# Designing a minibinder for a BPSL0067 family protein

How does a small helical protein grip a surface made mostly of loops? This site on a BPSL0067 family protein from Nannocystis mixes arginines, tyrosines and exposed backbone, so a binder must repay the cost of stripping water from charged and polar groups.

Target sequence: MPFVCTNYLNHVGKQKKDNGSCVRLVQLACAGVPNTSLWRPGKQVKGNDIAPGTVIATFNAEGRYPNLRRGNHAAFYHSQDRHTLTVVDQYVGARSIRKSNYKFDNPGGSLTANADTYYVVETEASLRSGS

Starting binder, 94 residues: QSEAEISKLFGPDSEATDFFEQKLKDAGLSPEEIAFHTKKFEEAYDALLYEIAADPGLSNEEKIALLDKKSEELEKRMLAEAKRMKAEGRPPNQ

A model of the two together, with the target as the first chain:
Amino acid sequence: MPFVCTNYLNHVGKQKKDNGSCVRLVQLACAGVPNTSLWRPGKQVKGNDIAPGTVIATFNAEGRYPNLRRGNHAAFYHSQDRHTLTVVDQYVGARSIRKSNYKFDNPGGSLTANADTYYVVETEASLRSGS
Amino acid sequence: QSEAEISKLFGPDSEATDFFEQKLKDAGLSPEEIAFHTKKFEEAYDALLYEIAADPGLSNEEKIALLDKKSEELEKRMLAEAKRMKAEGRPPNQ
């Protein structure tokens, strides 16, 4: 079962939470989101029906979210169209919690700038019990 | 430079703050010390992002490479400072 927090829009425009990192937003604003070491990729976001407020993230080739200086991102899913993923997130360069847009089919630059790379966050336990 | 332009150029990566915070925890800093130094790091990293993004003399590839180099240097310098302040017994706001 994915992590879904329907109140995610209430944070838009507000001061960034805790240390301002993307992971802290989803952990503090959504009950039960565990340590990133337990995160596993669920359904790919691109082209799929995802409930608004679902926690999504990038994953490496091994299906993990490692503790790195750069190269990872986590957010609340809002919506998508053919070209653009819209999320609610925070990150260092942002002034507040915000709606952000990331383009699909964007292979240049960092992993996190390509919306193709986002998956629903699950755990081994949540994947075994069904999505 | 807008927030959207920063995320387009560098990605919405903010893991450096979490990575730095963990280094402070591993060094045995108190929660108050950790909060202070992590906030200072976030502010410095934010300033670095905007400074590099605004440099007209750099290509996008050069900006990304420079950010990688400078952010690691910033992390190491600020971690060393935090450890030194703790060892000297100074309050976090000094």

All structures and binding outcomes here are predictions, with no experimental measurements behind them. Each variant carries one mutation and is compared with the reference, the best design so far.

## 1. Lysine in place of Glu21

Binder Glu21, on helix 2, salt-bridges target Arg24 and hydrogen-bonds to target Asn19, though it lies near target Asp18. Does lysine compromise predicted binding?

Result: Yes, it does. Lys21 loses both bonds and brings positive charge near Arg24, while binder Asp18 also loses its bridge to that arginine. Repulsion probably replaces attraction.

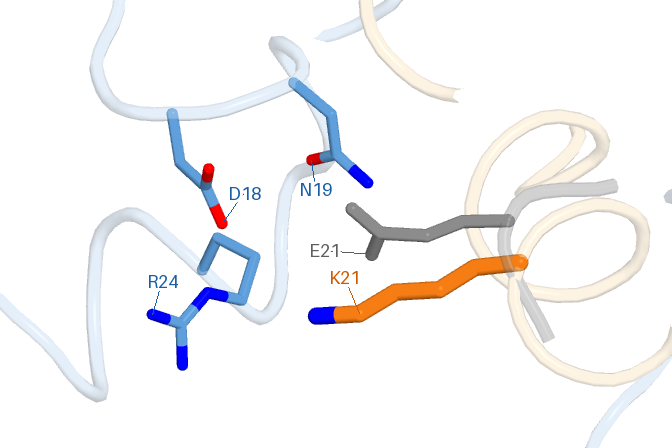
Lysine (orange) in place of binder Glu21 (gray), with target Asp18, Asn19 and Arg24 (blue). The close-ups each come from a single predicted structure, whose polar contacts are dashed; some don't hold up in repeat predictions, and the text doesn't count them.

## 2. Asparagine in place of Asp46

Binder Asp46, on helix 3, salt-bridges target Arg95. Where does the asparagine variant land in predicted binding?

Result: Below the reference. Asn46 only grazes target Val92 and Gly93. The side chains are similar in size, so the lost charge is the likely cause.

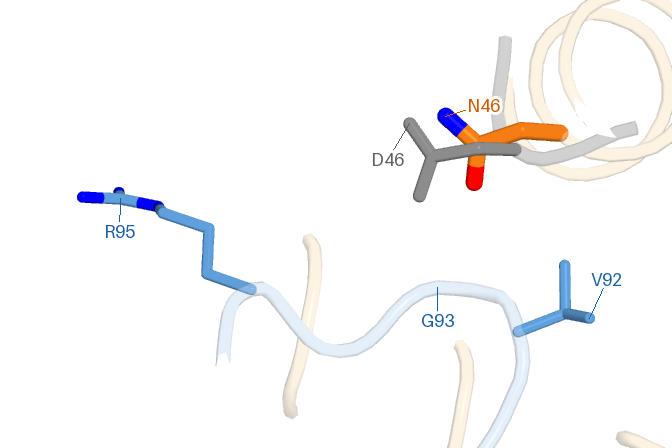
Asparagine in place of binder Asp46, with target Val92, Gly93 and Arg95.

## 3. Phenylalanine in place of Leu49

Binder Leu49, on helix 3, rests against target Val92. Is phenylalanine predicted to enhance affinity, reduce it or leave it unchanged?

Result: It reduces predicted affinity. Phe49 contacts target Gly93 instead. A rigid ring may fit poorly against this loop.

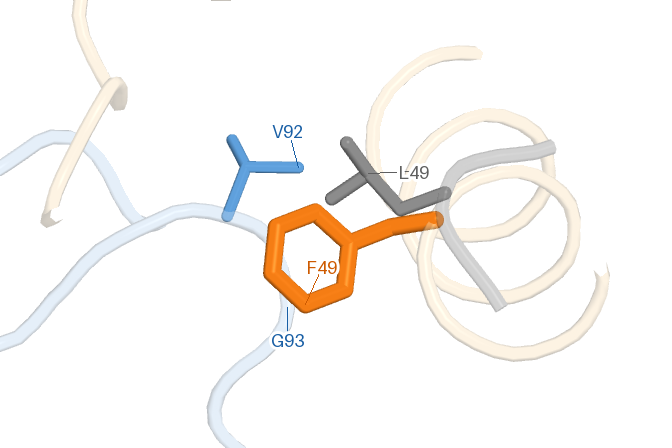
Phenylalanine in place of binder Leu49, with target Val92 and Gly93.

## 4. Glutamine in place of Asp18

Binder Asp18, on helix 2, hydrogen-bonds to target Asn19 and Ser21 and salt-bridges target Arg24. Does glutamine compromise modelled binding?

Result: Yes, severely. Gln18 keeps only Ser21 as a partner. A longer, neutral side chain apparently cannot sustain the network that a short carboxylate organises.

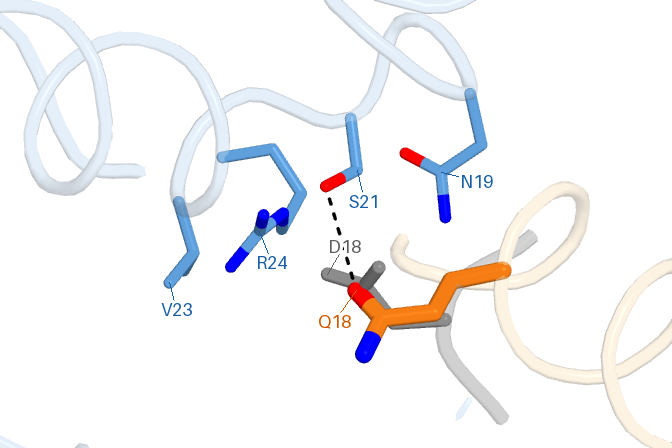
Glutamine in place of binder Asp18, with target Asn19, Ser21 and Arg24.

## 5. Glutamine in place of Phe10

Binder Phe10, on helix 1, hydrogen-bonds through its backbone to target Arg70. Where does the glutamine variant fall in predicted binding?

Result: Below the reference. Gln10 loses that bond and just brushes target Val92, and binder Asp13 loses its bridge to Arg70. The ring may help position the neighbouring backbone.

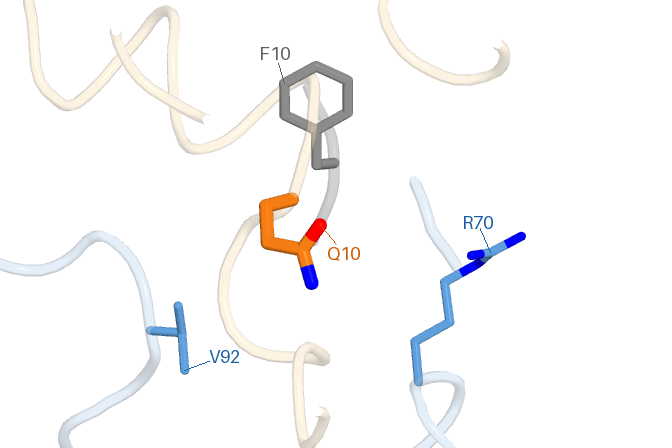
Glutamine in place of binder Phe10, with target Arg70 and Val92.

## 6. Arginine in place of Phe19

Binder Phe19, on helix 2, lies against target Asn67, Leu68 and Arg69. How would you categorise arginine's expected effect on affinity?

Result: Strongly affinity-reducing in the prediction. No reliable binding arrangement emerges, so new contacts cannot be assigned. Losing the ring and adding positive charge near Arg69 could both contribute.

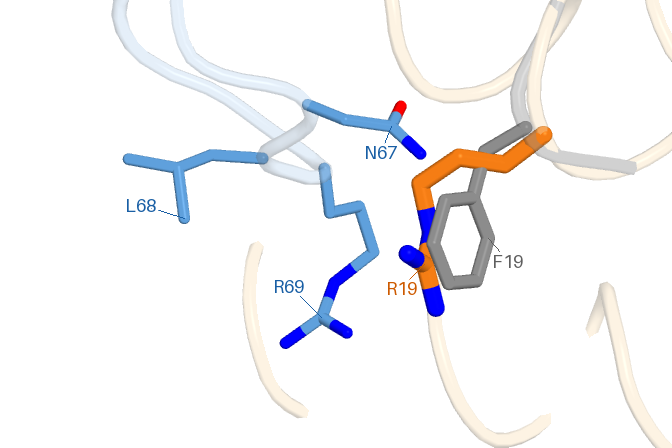
Arginine in place of binder Phe19, with target Asn67, Leu68 and Arg69.

## 7. Arginine in place of Tyr50

Binder Tyr50, on helix 3, hydrogen-bonds to the backbone of target Gly93 and presses against that residue and target Arg95. Does arginine compromise predicted binding?

Result: Yes. Arg50 retains the hydrogen bond but gives up the packing, suggesting that the ring's flat surface matters.

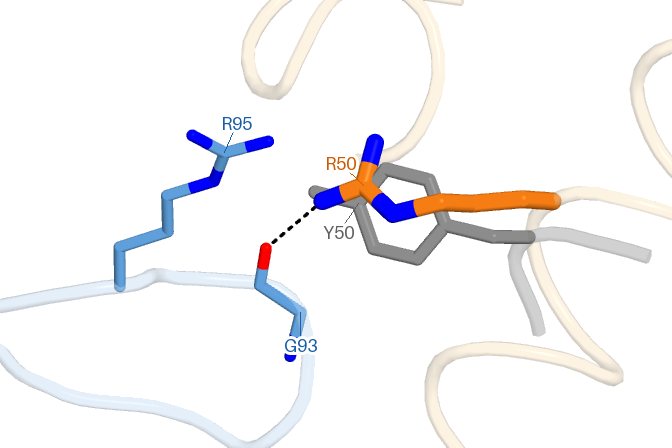
Arginine in place of binder Tyr50, with target Gly93 and Arg95.

## 8. Aspartate in place of Phe19

Binder Phe19 covers the target loop from Asn67 to Arg69. Where does the aspartate variant land in modelled binding?

Result: Far below the reference. Asp19 scarcely reaches Arg69. With either charge faring badly here, lost nonpolar packing is the likelier explanation.

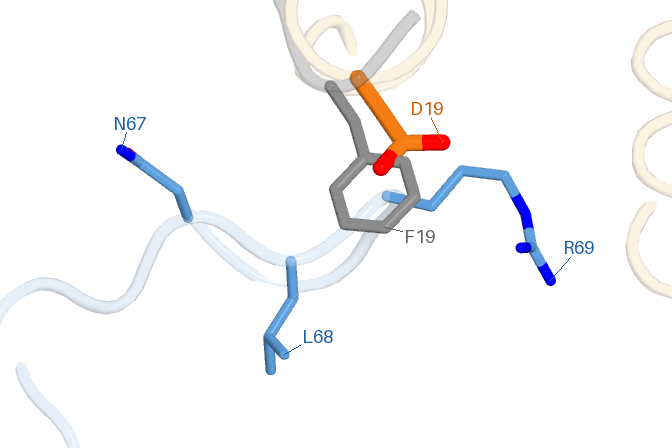
Aspartate in place of binder Phe19, with target Asn67, Leu68 and Arg69.

## 9. Tryptophan in place of Asp46

Binder Asp46 pairs with target Arg95. Is tryptophan predicted to be affinity-enhancing, affinity-reducing or affinity-neutral?

Result: Affinity-reducing, as predicted. Trp46 lies against target Val92, Gly93 and Arg95 and hydrogen-bonds to the Gly93 backbone. Like asparagine, it forfeits the salt bridge, and the added contact apparently does not compensate.

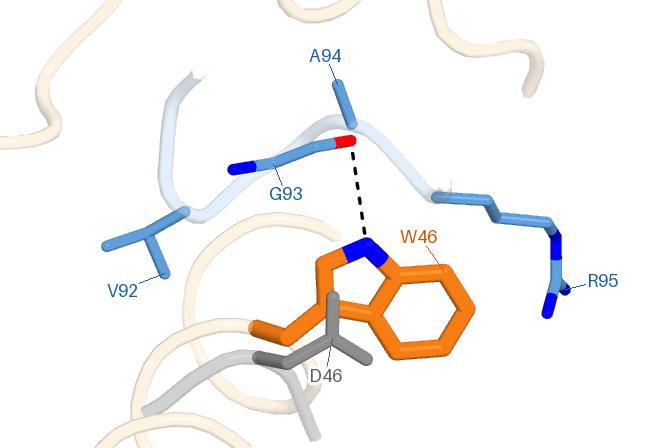
Tryptophan in place of binder Asp46, with target Val92, Gly93 and Arg95.

## 10. Arginine in place of Glu21

Binder Glu21 bonds to target Asn19 and Arg24, close to target Asp18. Does arginine compromise expected binding?

Result: Yes. Arg21 bridges to target Asp18 but, like lysine, sits near Arg24 and costs binder Asp18 its bridge there. Satisfying Arg24 seems to matter more.

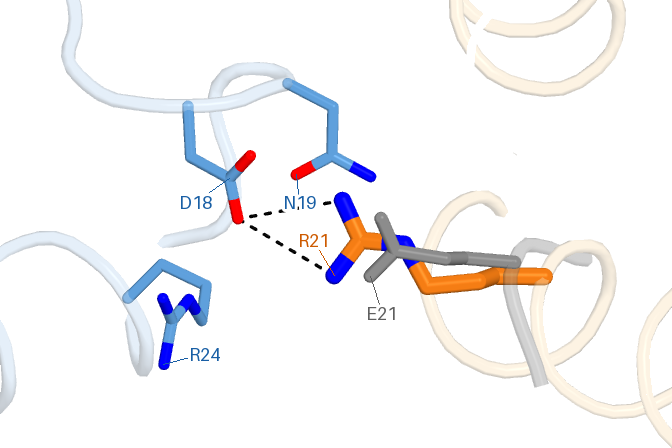
Arginine in place of binder Glu21, with target Asp18, Asn19 and Arg24.

## 11. Arginine in place of Thr38

Binder Thr38, on helix 3, makes only glancing contact with target Asn19. Where does the arginine variant stand in predicted binding?

Result: Below the reference. Arg38 settles against Asn19, while elsewhere binder Ser7 leaves target Tyr91 and other contacts shift. These changes offer no clear explanation.

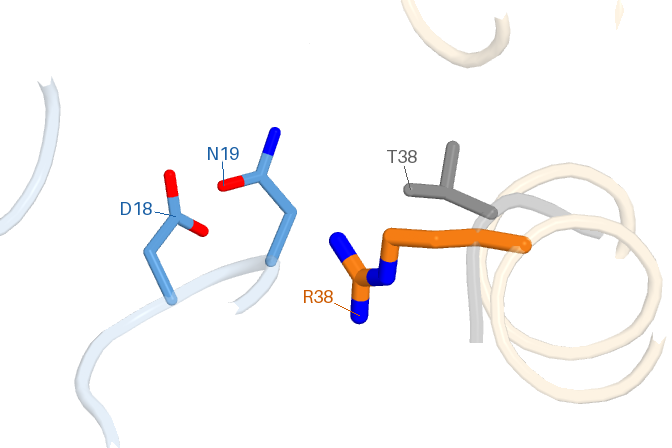
Arginine in place of binder Thr38, with target Asp18 and Asn19.

## 12. Leucine in place of Ser71

Binder Ser71, on helix 4, has no consistent contact with the target. How would you categorise leucine's predicted effect on affinity?

Result: Affinity-enhancing in the model, so this variant becomes the reference. Leu71 reaches target Arg70, and binder Ala16 gains packing against target Arg69. Leucine probably covers the nonpolar stem of Arg70, which serine is too short to reach.

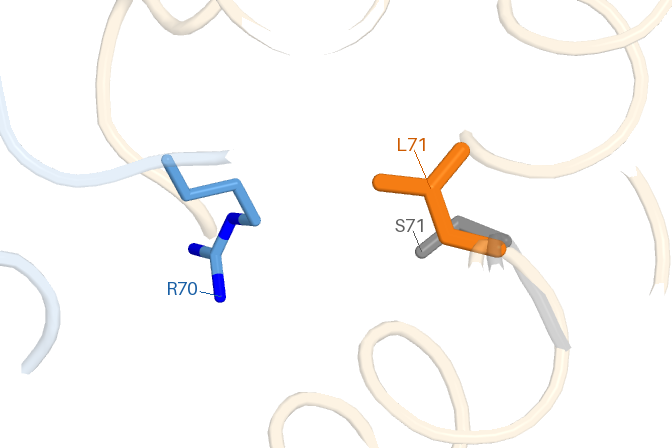
Leucine in place of binder Ser71, with target Arg70.

## 13. Leucine in place of Glu15

Binder Glu15, on helix 2, hydrogen-bonds to target Tyr65 and nestles against it and target Arg70 and Asn72. Does leucine compromise predicted binding?

Result: No, it roughly matches the reference, and Glu15 stays. Leu15 keeps that packing and adds target Leu68, perhaps offsetting the lost hydrogen bond.

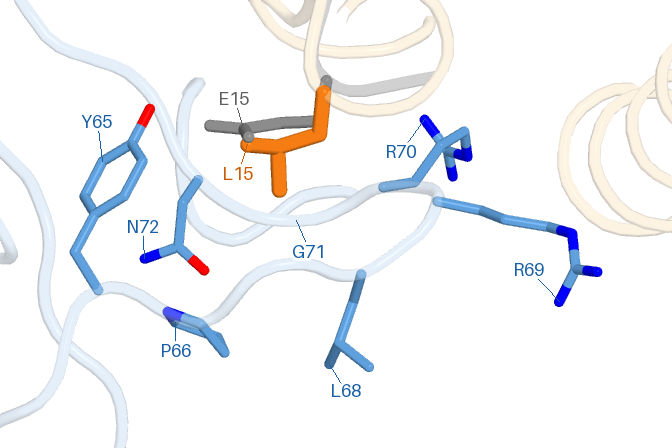
Leucine in place of binder Glu15, with target Tyr65, Leu68, Arg70 and Asn72.

## 14. Lysine in place of Leu49

Binder Leu49 leans on target Val92. Where does the lysine variant land in predicted binding?

Result: Above the reference, which it replaces, carrying Leu71 forward. Lys49 hardly meets Val92. Binder Lys8, Leu9 and Pro12 gain backbone hydrogen bonds to target Asn106, Ser110 and Thr112, respectively, while binder Glu3 loses contacts. Flexible lysine may permit a resettling that phenylalanine does not, but its own contacts do not explain the gain.

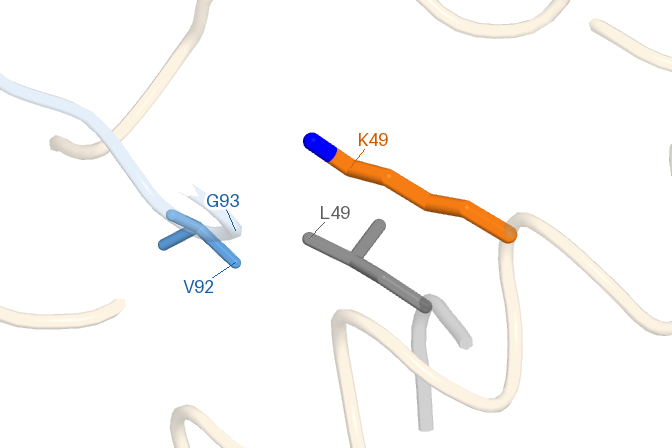
Lysine in place of binder Leu49, with target Val92 and Gly93.

## 15. Alanine in place of Met85

Binder Met85, on helix 4, makes no lasting target contact. Is alanine expected to enhance affinity, reduce it or be neutral?

Result: About neutral in the prediction, and Met85 stays. Ala85 also lies clear of the target, which probably explains the indifference.

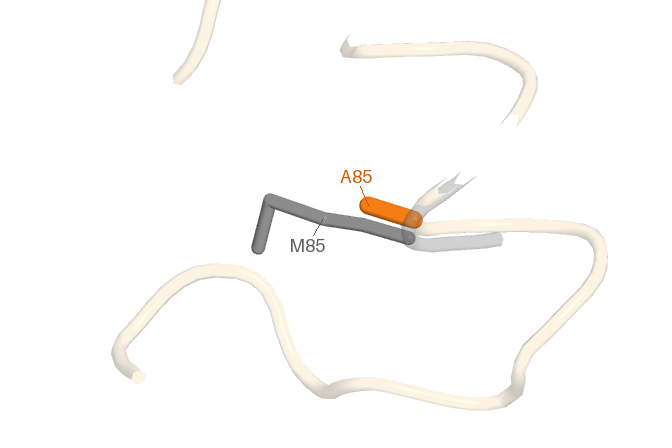
Alanine in place of binder Met85, with no target residue near enough to draw.

## 16. Histidine in place of Phe19

Binder Phe19 sits against target Asn67, Leu68 and Arg69. Does histidine compromise predicted binding?

Result: Yes, greatly. The binder docks differently, with His19 against target Tyr91 and Tyr102. A smaller, more polar ring apparently cannot supply the nonpolar packing that arginine and aspartate also lack.

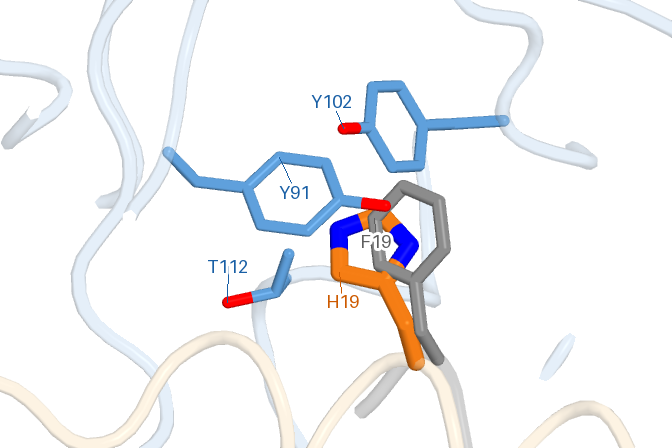
Histidine in place of binder Phe19, with the old binder overlaid on the new pose and target Tyr91, Tyr102 and Thr112 shown.

## The best design

Variant 14 combines leucine in place of Ser71 with lysine in place of Leu49. Its predicted binding is far better than the starting binder's, and its interface is modelled with confidence.

Final sequence: QSEAEISKLFGPDSEATDFFEQKLKDAGLSPEEIAFHTKKFEEAYDALKYEIAADPGLSNEEKIALLDKKLEELEKRMLAEAKRMKAEGRPPNQ

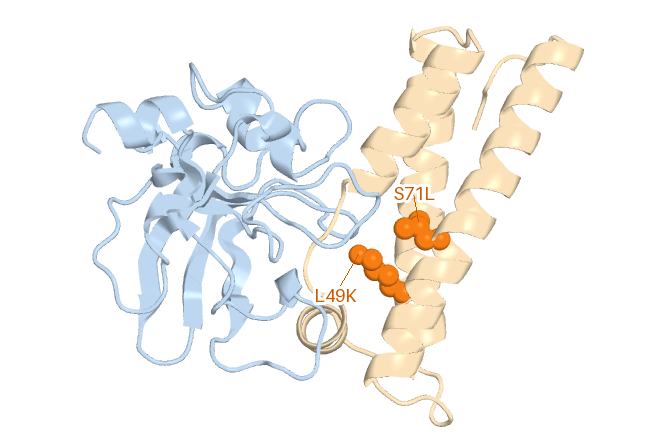
The final complex, with the target pale blue, the binder pale orange and the mutated side chains as orange spheres.

## What this target wants

The predictions favor two anchors on binder helix 2: a large nonpolar ring, Phe19, against target residues 67 to 69, and a short acid, Asp18, bonded to target Asn19, Ser21 and Arg24. Binder Glu21 supports that network with a second negative charge.

Around these anchors, they favor nonpolar Leu71 against target Arg70 and aromatic residues at binder positions 10 and 50. Binder position 46 prefers aspartate to the neutral residues tried, although its bridge to target Arg95 is absent from the final model. Binder position 49 does best with flexible lysine, while position 15 accepts glutamate or leucine and position 85 tolerates alanine.

On the binder, the predictions argue against polar or charged residues at 19, positive charge at 21, glutamine at 18, and extra bulk such as Arg38, Trp46 or Phe49, whose new contacts bring no computed benefit.